# Substitutions in a minibinder against an McjB C-terminal domain protein

The starting design was a 66-residue helical minibinder directed at a microcin J25-processing protein McjB C-terminal domain-containing protein from Actinomycetes.

Target sequence: MKSLKNPTADWEFLLWDPGPPPPRPPRWARLLAAARTVRAARLLRRRGWPAAQHRLRTLRPAVRDVPAPPEAIRVARREVLSCLTALRLADPDALCLPRSYALATYFTTLGLPVQIVVARQRSSIGGRFACHAWAELYGEVLADIPGVRTGFTVLQRFGSEHVRGVDTEVPERRTAEGLGDGRAV

Starting design: MKTKDEKVLDWIRKRLKELAKDEPEEAARFSDGFAAAKTEEEFMDVADGFYRANADKFTDFYFSLP

The predicted pose of the binder on its target:
Amino acid sequence: MKSLKNPTADWEFLLWDPGPPPPRPPRWARLLAAARTVRAARLLRRRGWPAAQHRLRTLRPAVRDVPAPPEAIRVARREVLSCLTALRLADPDALCLPRSYALATYFTTLGLPVQIVVARQRSSIGGRFACHAWAELYGEVLADIPGVRTGFTVLQRFGSEHVRGVDTEVPERRTAEGLGDGRAV
Amino acid sequence: MKTKDEKVLDWIRKRLKELAKDEPEEAARFSDGFAAAKTEEEFMDVADGFYRANADKFTDFYFSLP
Repeated sequence: MKSLKNPTADWEFLLWDPGPPPPRPPRWARLLAAARTVRAARLLRRRGWPAAQHRLRTLRPAVRDVPAPPEAIRVARREVLSCLTALRLADPDALCLPRSYALATYFTTLGLPVQIVVARQRSSIGGRFACHAWAELYGEVLADIPGVRTGFTVLQRFGSEHVRGVDTEVPERRTAEGLGDGRAV
Repeated sequence: MKTKDEKVLDWIRKRLKELAKDEPEEAARFSDGFAAAKTEEEFMDVADGFYRANADKFTDFYFSLP
């Protein structure tokens, strides 16, 4: 008897996904997202963070018709392995910043507004200035410990200007008069 | 051989000098903030503000360390 089940199936349970699995994005979009992820990993290694950040900010999605946020999170959680597989082909030693950059590139291509978060560890355990980077979609952490945010002070968030969440301008204490509707519905 | 913490402190000092050339009032505010800090918490609050004001450069610096 084989001693182990498929390890990838086991970790999907840990990500918590109680409904039926969502359909995967179209194969052509997944291939394009993987190709862009490889190119992004190479760009970050060759040109550094400022160039990589600029590329992500200007990156346009290839998919326009995306699911609502709860289903989008489920789709993203299932697609994480595909993204990280592409990353390993381009950069097998990638740490948290290349990983978060790959996730943001992959899912932005699929039309999902993934943001990179860069943050400093609040405790001094492990160093005074220890920083970490991860990816979020609609506030949900992708491919990291679900509670990672609570141990860190956020320094930077960013993502593509062409793929945004639905609530990008909610000023404090504003009412309907203050919105001056520039957003199409 | 410098620790990662020492490298970050050196980066802050170097970046403050660079900032003083282009934005002297901002550089002075951060320098004064660092000098006035009496606890680690106060120092780190000033440092977090400094990182946010220089986020792209700080991220490039930090994640390029070995």

Binder helix 1 lay against the target loop Gly127–Phe129. Helix 3 ran from that loop across target strand residues Arg120, Cys131 and Leu155 to helical residues Trp49 and Leu97. All structures and effects on binding reported here were computed, and none was measured in a laboratory.

Each trial modified the best design so far, termed the reference, and was compared with it. Substituted residues belong to the binder, and their contact partners to the target.

## Trial 1: Asp5Leu + Tyr51Trp + Arg52Tyr

Asp5 hydrogen-bonded to the target's Arg128 backbone, Tyr51 and Arg52 rested on Leu155, and Arg52 also bonded to the Val154 backbone. Replacing them was predicted to be highly detrimental to binding. No reliable pose emerged, so lost hydrogen bonds and added bulk remained only possible causes.

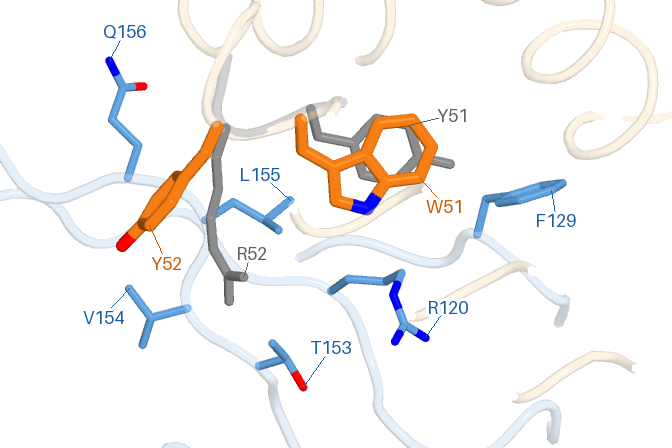
Arg52Tyr and Tyr51Trp overlaid on the earlier pose near target Phe129, Val154 and Leu155, with old side chains gray, new ones orange and target residues blue. Dashes in these pictures mark polar contacts in a single prediction; the text goes by what most predictions agree on, which may be fewer bonds.

## Trial 2: Glu26Leu + Asp32Asn + Tyr51Met

Of these residues, only Tyr51 had a steady contact, with target Leu155. The variant was a far stronger predicted hit and became the reference. Met51 reached both Leu155 and Phe129, and binder Asp5 and Ile12 gained contacts with Phe129 as binder Phe43 moved from it to Arg128. Flexible methionine may have fitted this hydrophobic space better, although the other substitutions, still outside the interface, could have contributed.

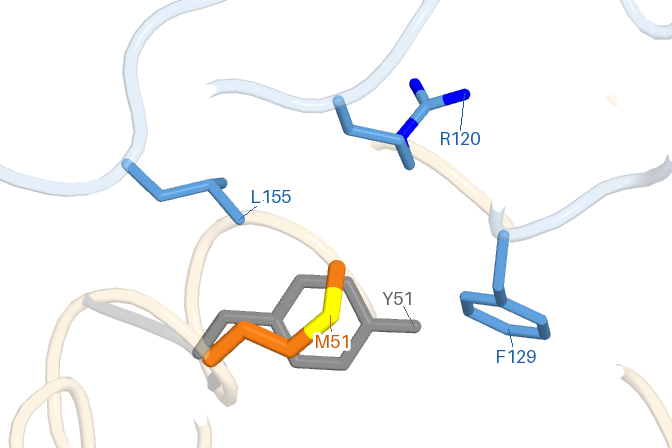
Tyr51Met near target Phe129 and Leu155, with the old binder overlaid on the new pose.

## Trial 3: Met1Gly + Arg52Lys

Met1 had no steady partner, while Arg52 lay on target Leu155 and hydrogen-bonded to Thr153 and Val154. Modelled binding rose, and both substitutions were carried forward. Lys52 kept only the Leu155 contact, and binder Asp56 gained packing against Gln53. The arginine's hydrogen bonds thus appeared dispensable, but the contacts did not clearly explain the gain.

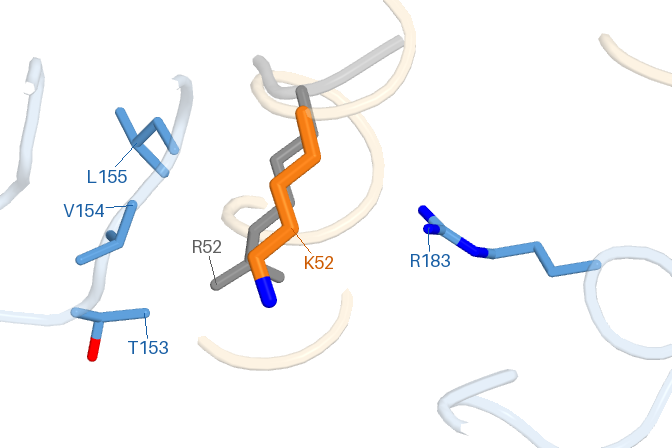
Arg52Lys beside target Thr153, Val154 and Leu155.

## Trial 4: Arg29Thr + Asp60Tyr

Arg29 grazed target Arg183, and Asp60 sat against Trp49 and Pro50. Introducing the pair greatly decreased predicted affinity. The variant had no dependable pose; tyrosine may have been too large for the space beside Trp49.

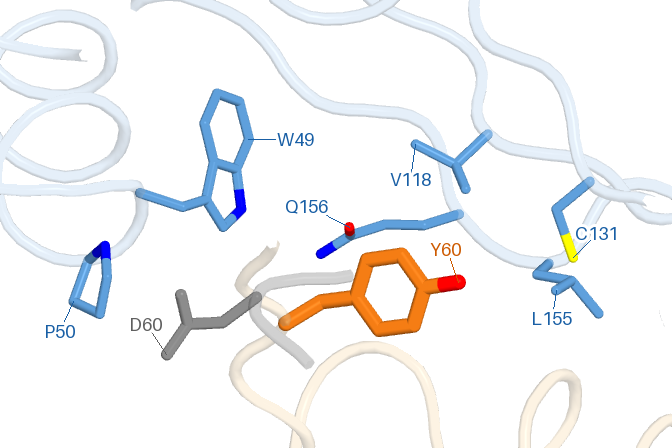
Asp60Tyr overlaid on the earlier pose near target Trp49 and Pro50.

## Trial 5: Phe58Tyr + Phe63Val

Phe58 contacted target Cys131 and Leu155, while Phe63 nestled among Cys96, Leu97, Cys131 and His132. Relative to the reference, the substitutions were predicted to be very harmful. Tyr58 kept its packing and bonded to the Phe129 backbone, but binder Asp5 and Tyr62 lost their bonds there. Val63 reached only Leu97, probably leaving the pocket underfilled.

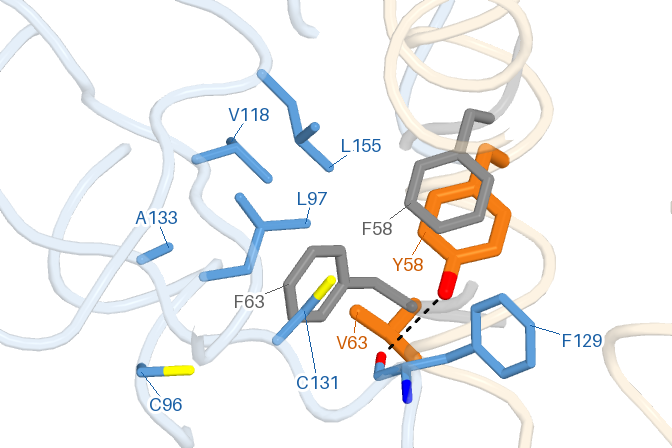
Phe63Val and Phe58Tyr among target Cys96, Leu97, Phe129 and Cys131.

## Trial 6: Asp5Glu + Met44Arg + Asp48His

Asp5 held the target loop, Met44 lay against Arg120, Arg128 and Phe129, and Asp48 formed a salt bridge with Arg120. The variant was a much weaker predicted hit. It adopted a different pose, with Glu5 brushing Trp11 and Arg44 and His48 lying along Leu14–Pro18. Exchanging an acid and a neutral residue for histidine and arginine plausibly disfavored the original, positively charged site.

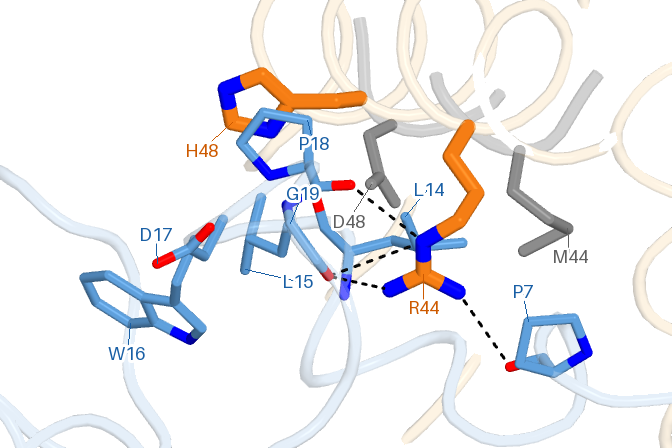
Met44Arg and Asp48His near target Leu14, Trp16 and Pro18, with the old binder overlaid on the new pose.

## Trial 7: Glu40Asp + Met44Gln + Phe63Leu

Glu40 paired with target Arg128, Met44 covered Arg120, Arg128 and Phe129, and Phe63 occupied the pocket by Cys96. Modelled binding dropped steeply. In a shifted pose, Asp40 kept the salt bridge, but Gln44 touched only Arg120, Leu63 met Leu44 and Leu97, and binder Asp56 lost its salt bridge with Arg57. Poorer hydrophobic packing at both ends of helix 3 was a likely cause.

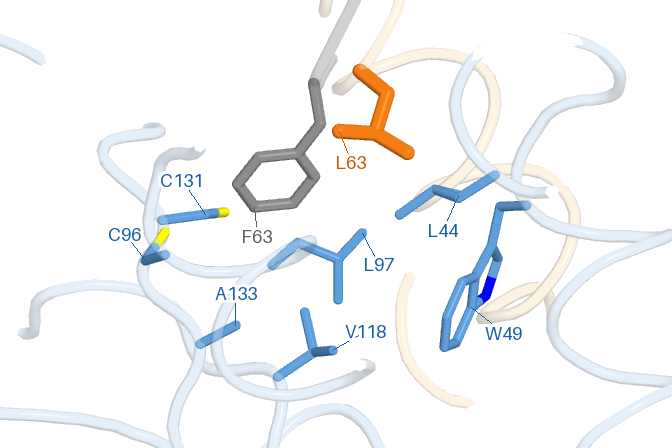
Phe63Leu near target Leu44, Cys96 and Leu97.

## Trial 8: Asp5Ser + Leu9Trp

Asp5 bonded to the backbone of target Arg128 and Phe129, and Leu9 leaned on Phe129. Introducing the pair decreased predicted affinity. Ser5 held only Arg128, and Trp9 scarcely reached Phe129, suggesting a looser grip on the loop.

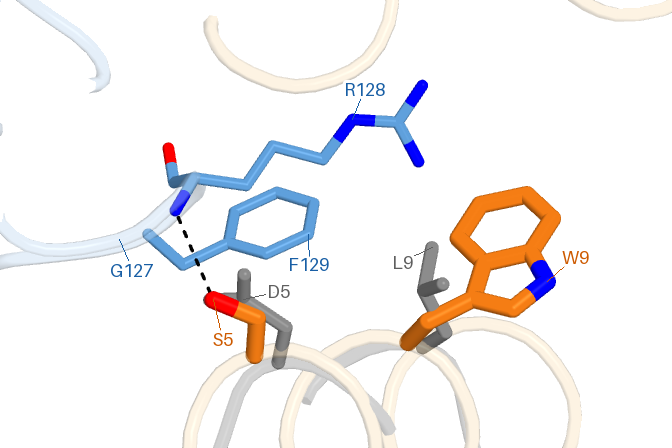
Asp5Ser and Leu9Trp beside target Gly127, Arg128 and Phe129.

## Trial 9: Val8Lys + Phe43Trp + Ala53Glu

Val8 touched target Phe129, Phe43 touched Arg128, and Ala53 had no regular partner. The combination was predicted to be strongly detrimental. Lys8 bonded to the loop backbone, Trp43 contacted both Arg128 and Phe129, and Glu53 grazed Val185. However, binder Asp5 and Tyr62 lost their bonds to Phe129, so the new contacts may have displaced better ones.

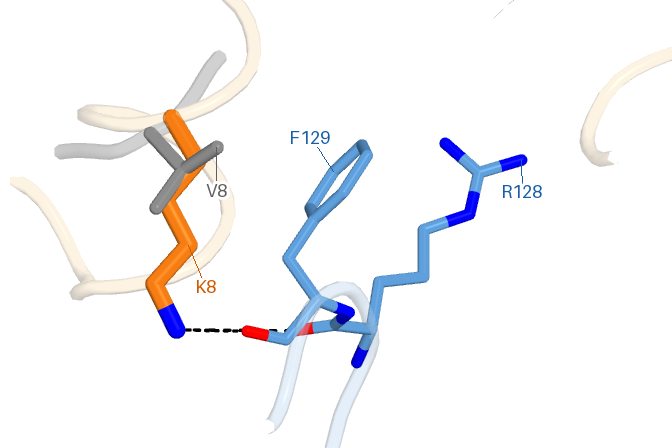
Val8Lys beside target Arg128 and Phe129.

## Trial 10: Val8Thr + Asp56Phe

Val8 rested on target Phe129, while Asp56 hydrogen-bonded to Gln53 and Gln156 and paired with Arg57. This variant was a far weaker predicted hit. The pose shifted, and neither new residue kept a steady contact. Phenylalanine could not reproduce the aspartate's polar network, which probably contributed.

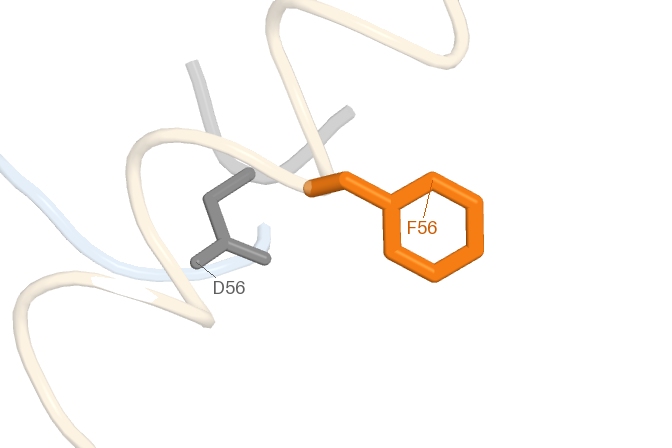
Asp56Phe, with the old binder overlaid on the new pose and no target residue close enough to draw.

## Trial 11: Leu9Glu + Phe30Tyr + Tyr62Arg

Leu9 contacted target Phe129, Phe30 brushed Arg183, and Tyr62 bonded to the backbone of Phe129 and Cys131. Modelled binding fell sharply. No pose could be trusted, although charged side chains were plausibly ill suited to the nonpolar surface of Phe129 and Cys131.

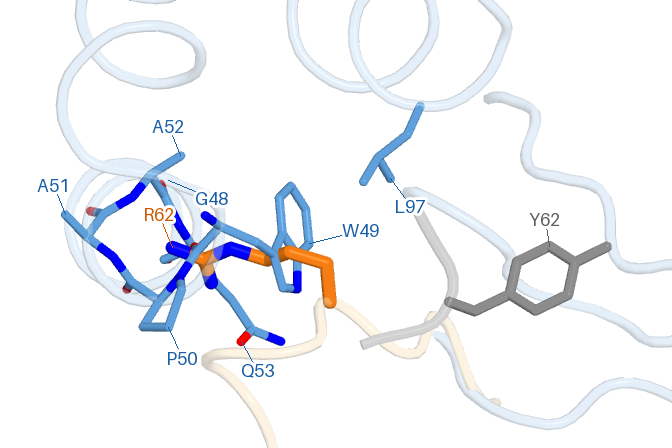
Tyr62Arg overlaid on the earlier pose near target Trp49, Pro50 and Leu97.

## Trial 12: Lys52Glu + Phe63Tyr

Lys52 lay on target Leu155, and Phe63 sat in its pocket. Introducing these substitutions greatly reduced predicted affinity. Glu52 left Leu155 for a salt bridge with Arg174, while Tyr63 kept Cys96 and Leu97 but lost Cys131 and His132. The pocket may have accommodated a hydroxyl poorly, though the charge reversal could equally have mattered.

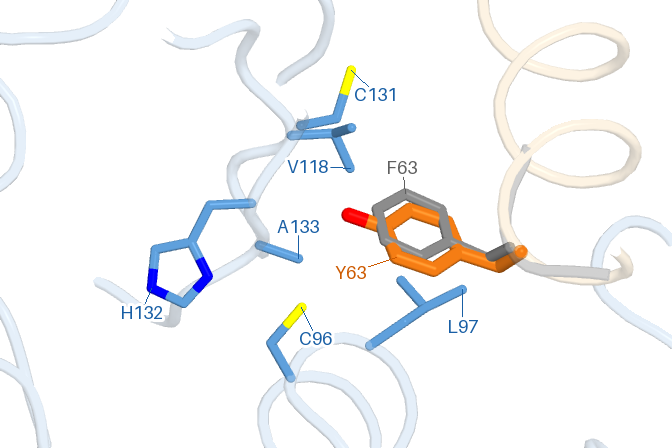
Phe63Tyr among target Cys96, Leu97, Cys131 and His132.

## Trial 13: Arg29Trp + Lys52Met

Arg29 lightly touched target Arg183, and Lys52 contacted Leu155. The pair was predicted to be detrimental relative to the reference. Trp29 settled against Arg183 and Ala184, and Met52 retained Leu155, so the contacts offered no explanation.

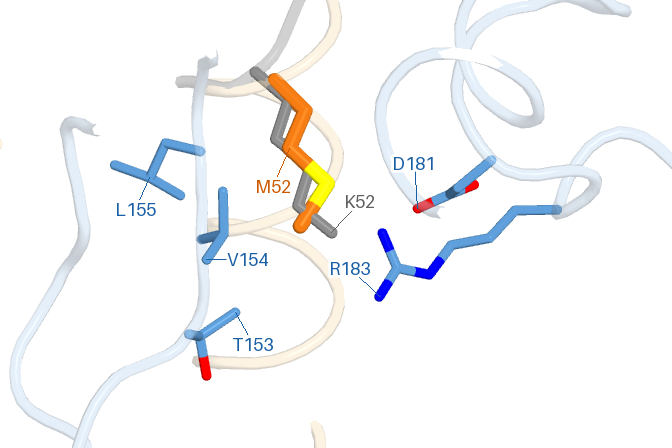
Lys52Met near target Val154, Leu155 and Arg183.

## Trial 14: Glu40Arg + Tyr62Glu + Phe63Leu

Glu40 paired with target Arg128, while Tyr62 and Phe63 both lay against Cys131. The variant was a much weaker predicted hit. Its placement was uncertain; repulsion from Arg128 and the removal of adjacent aromatic rings were both plausible causes.

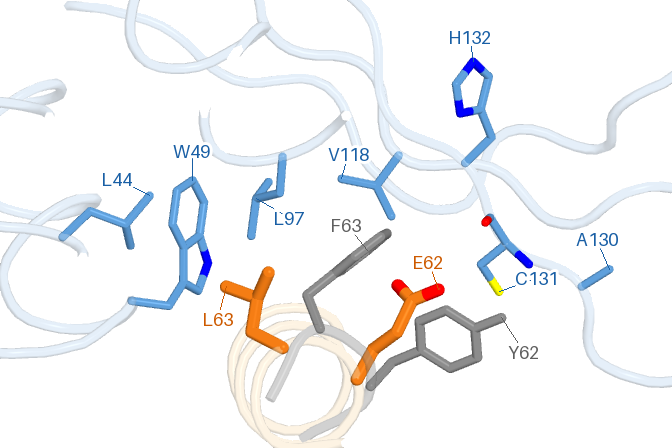
Phe63Leu and Tyr62Glu overlaid on the earlier pose near target Leu97, Cys131 and His132.

## Trial 15: Leu9Met + Arg29Gln

Leu9 rested on target Phe129, and Arg29 skimmed Arg183. Modelled binding held about steady, and the reference was retained. Met9 preserved the Phe129 contact, while Gln29 had no lasting partner. A similar hydrophobic chain apparently sufficed at position 9, and the Arg183 contact seemed unimportant.

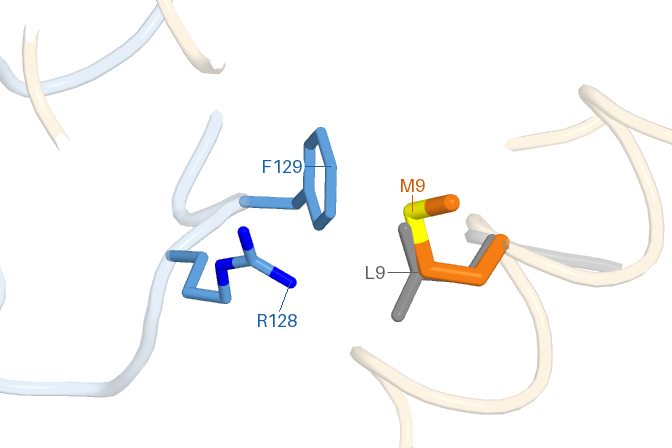
Leu9Met beside target Arg128 and Phe129.

## Trial 16: Met44Lys + Tyr62Leu

Met44 contacted target Arg120, Arg128 and Phe129, and Tyr62 bonded to the Phe129 and Cys131 backbone. Introducing the pair lowered predicted affinity severely. The pose shifted, with Lys44 bonding to Arg122 and Ser124 but lying near the like-charged Arg120. Leu62 still touched Cys131 but made no hydrogen bonds. Repulsion and the lost bonds probably both contributed.

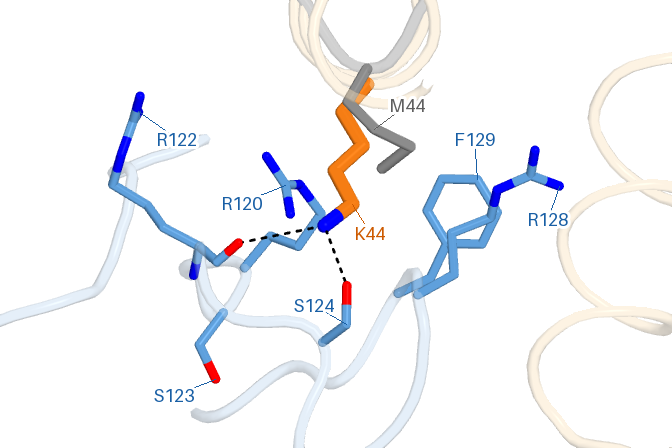
Met44Lys near target Arg120, Arg122 and Ser124.

## The final design and what the target favored

The best design came from trial 3 and carried Met1Gly + Glu26Leu + Asp32Asn + Tyr51Met + Arg52Lys. It was predicted to bind far better than the starting design, with a confidently modelled interface.

Final design: GKTKDEKVLDWIRKRLKELAKDEPELAARFSNGFAAAKTEEEFMDVADGFMKANADKFTDFYFSLP

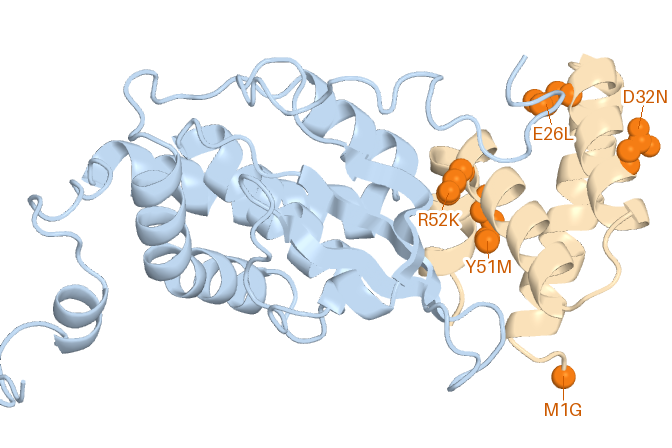
The final complex, with the target pale blue, the binder pale orange and side chains that differ from the start as orange spheres.

No substitution was tested alone, so preferences at individual positions remained inferences. The predictions favored a hydrophobic enclosure of target Phe129 by binder Val8, Leu9 (or methionine), Ile12, Met44, Ala47 and Met51. Binder Asp5 and Tyr62 fastened the neighboring target backbone with hydrogen bonds, and Phe58 and Lys52 covered target Leu155.

They also favored acids at binder positions 40, 48 and 56, facing target Arg128, Arg120 and Arg57 respectively, and phenylalanine at position 63, in the pocket formed by target Cys96, Leu97, Cys131 and His132.

The changes to avoid, according to the predictions, were positive charge at binder positions 40 and 44, charged residues at 8, 9 and 62, aromatic rings at 56 and 60, and smaller or more polar replacements for Phe63. New contacts did not appear to compensate for disturbing those around target Phe129.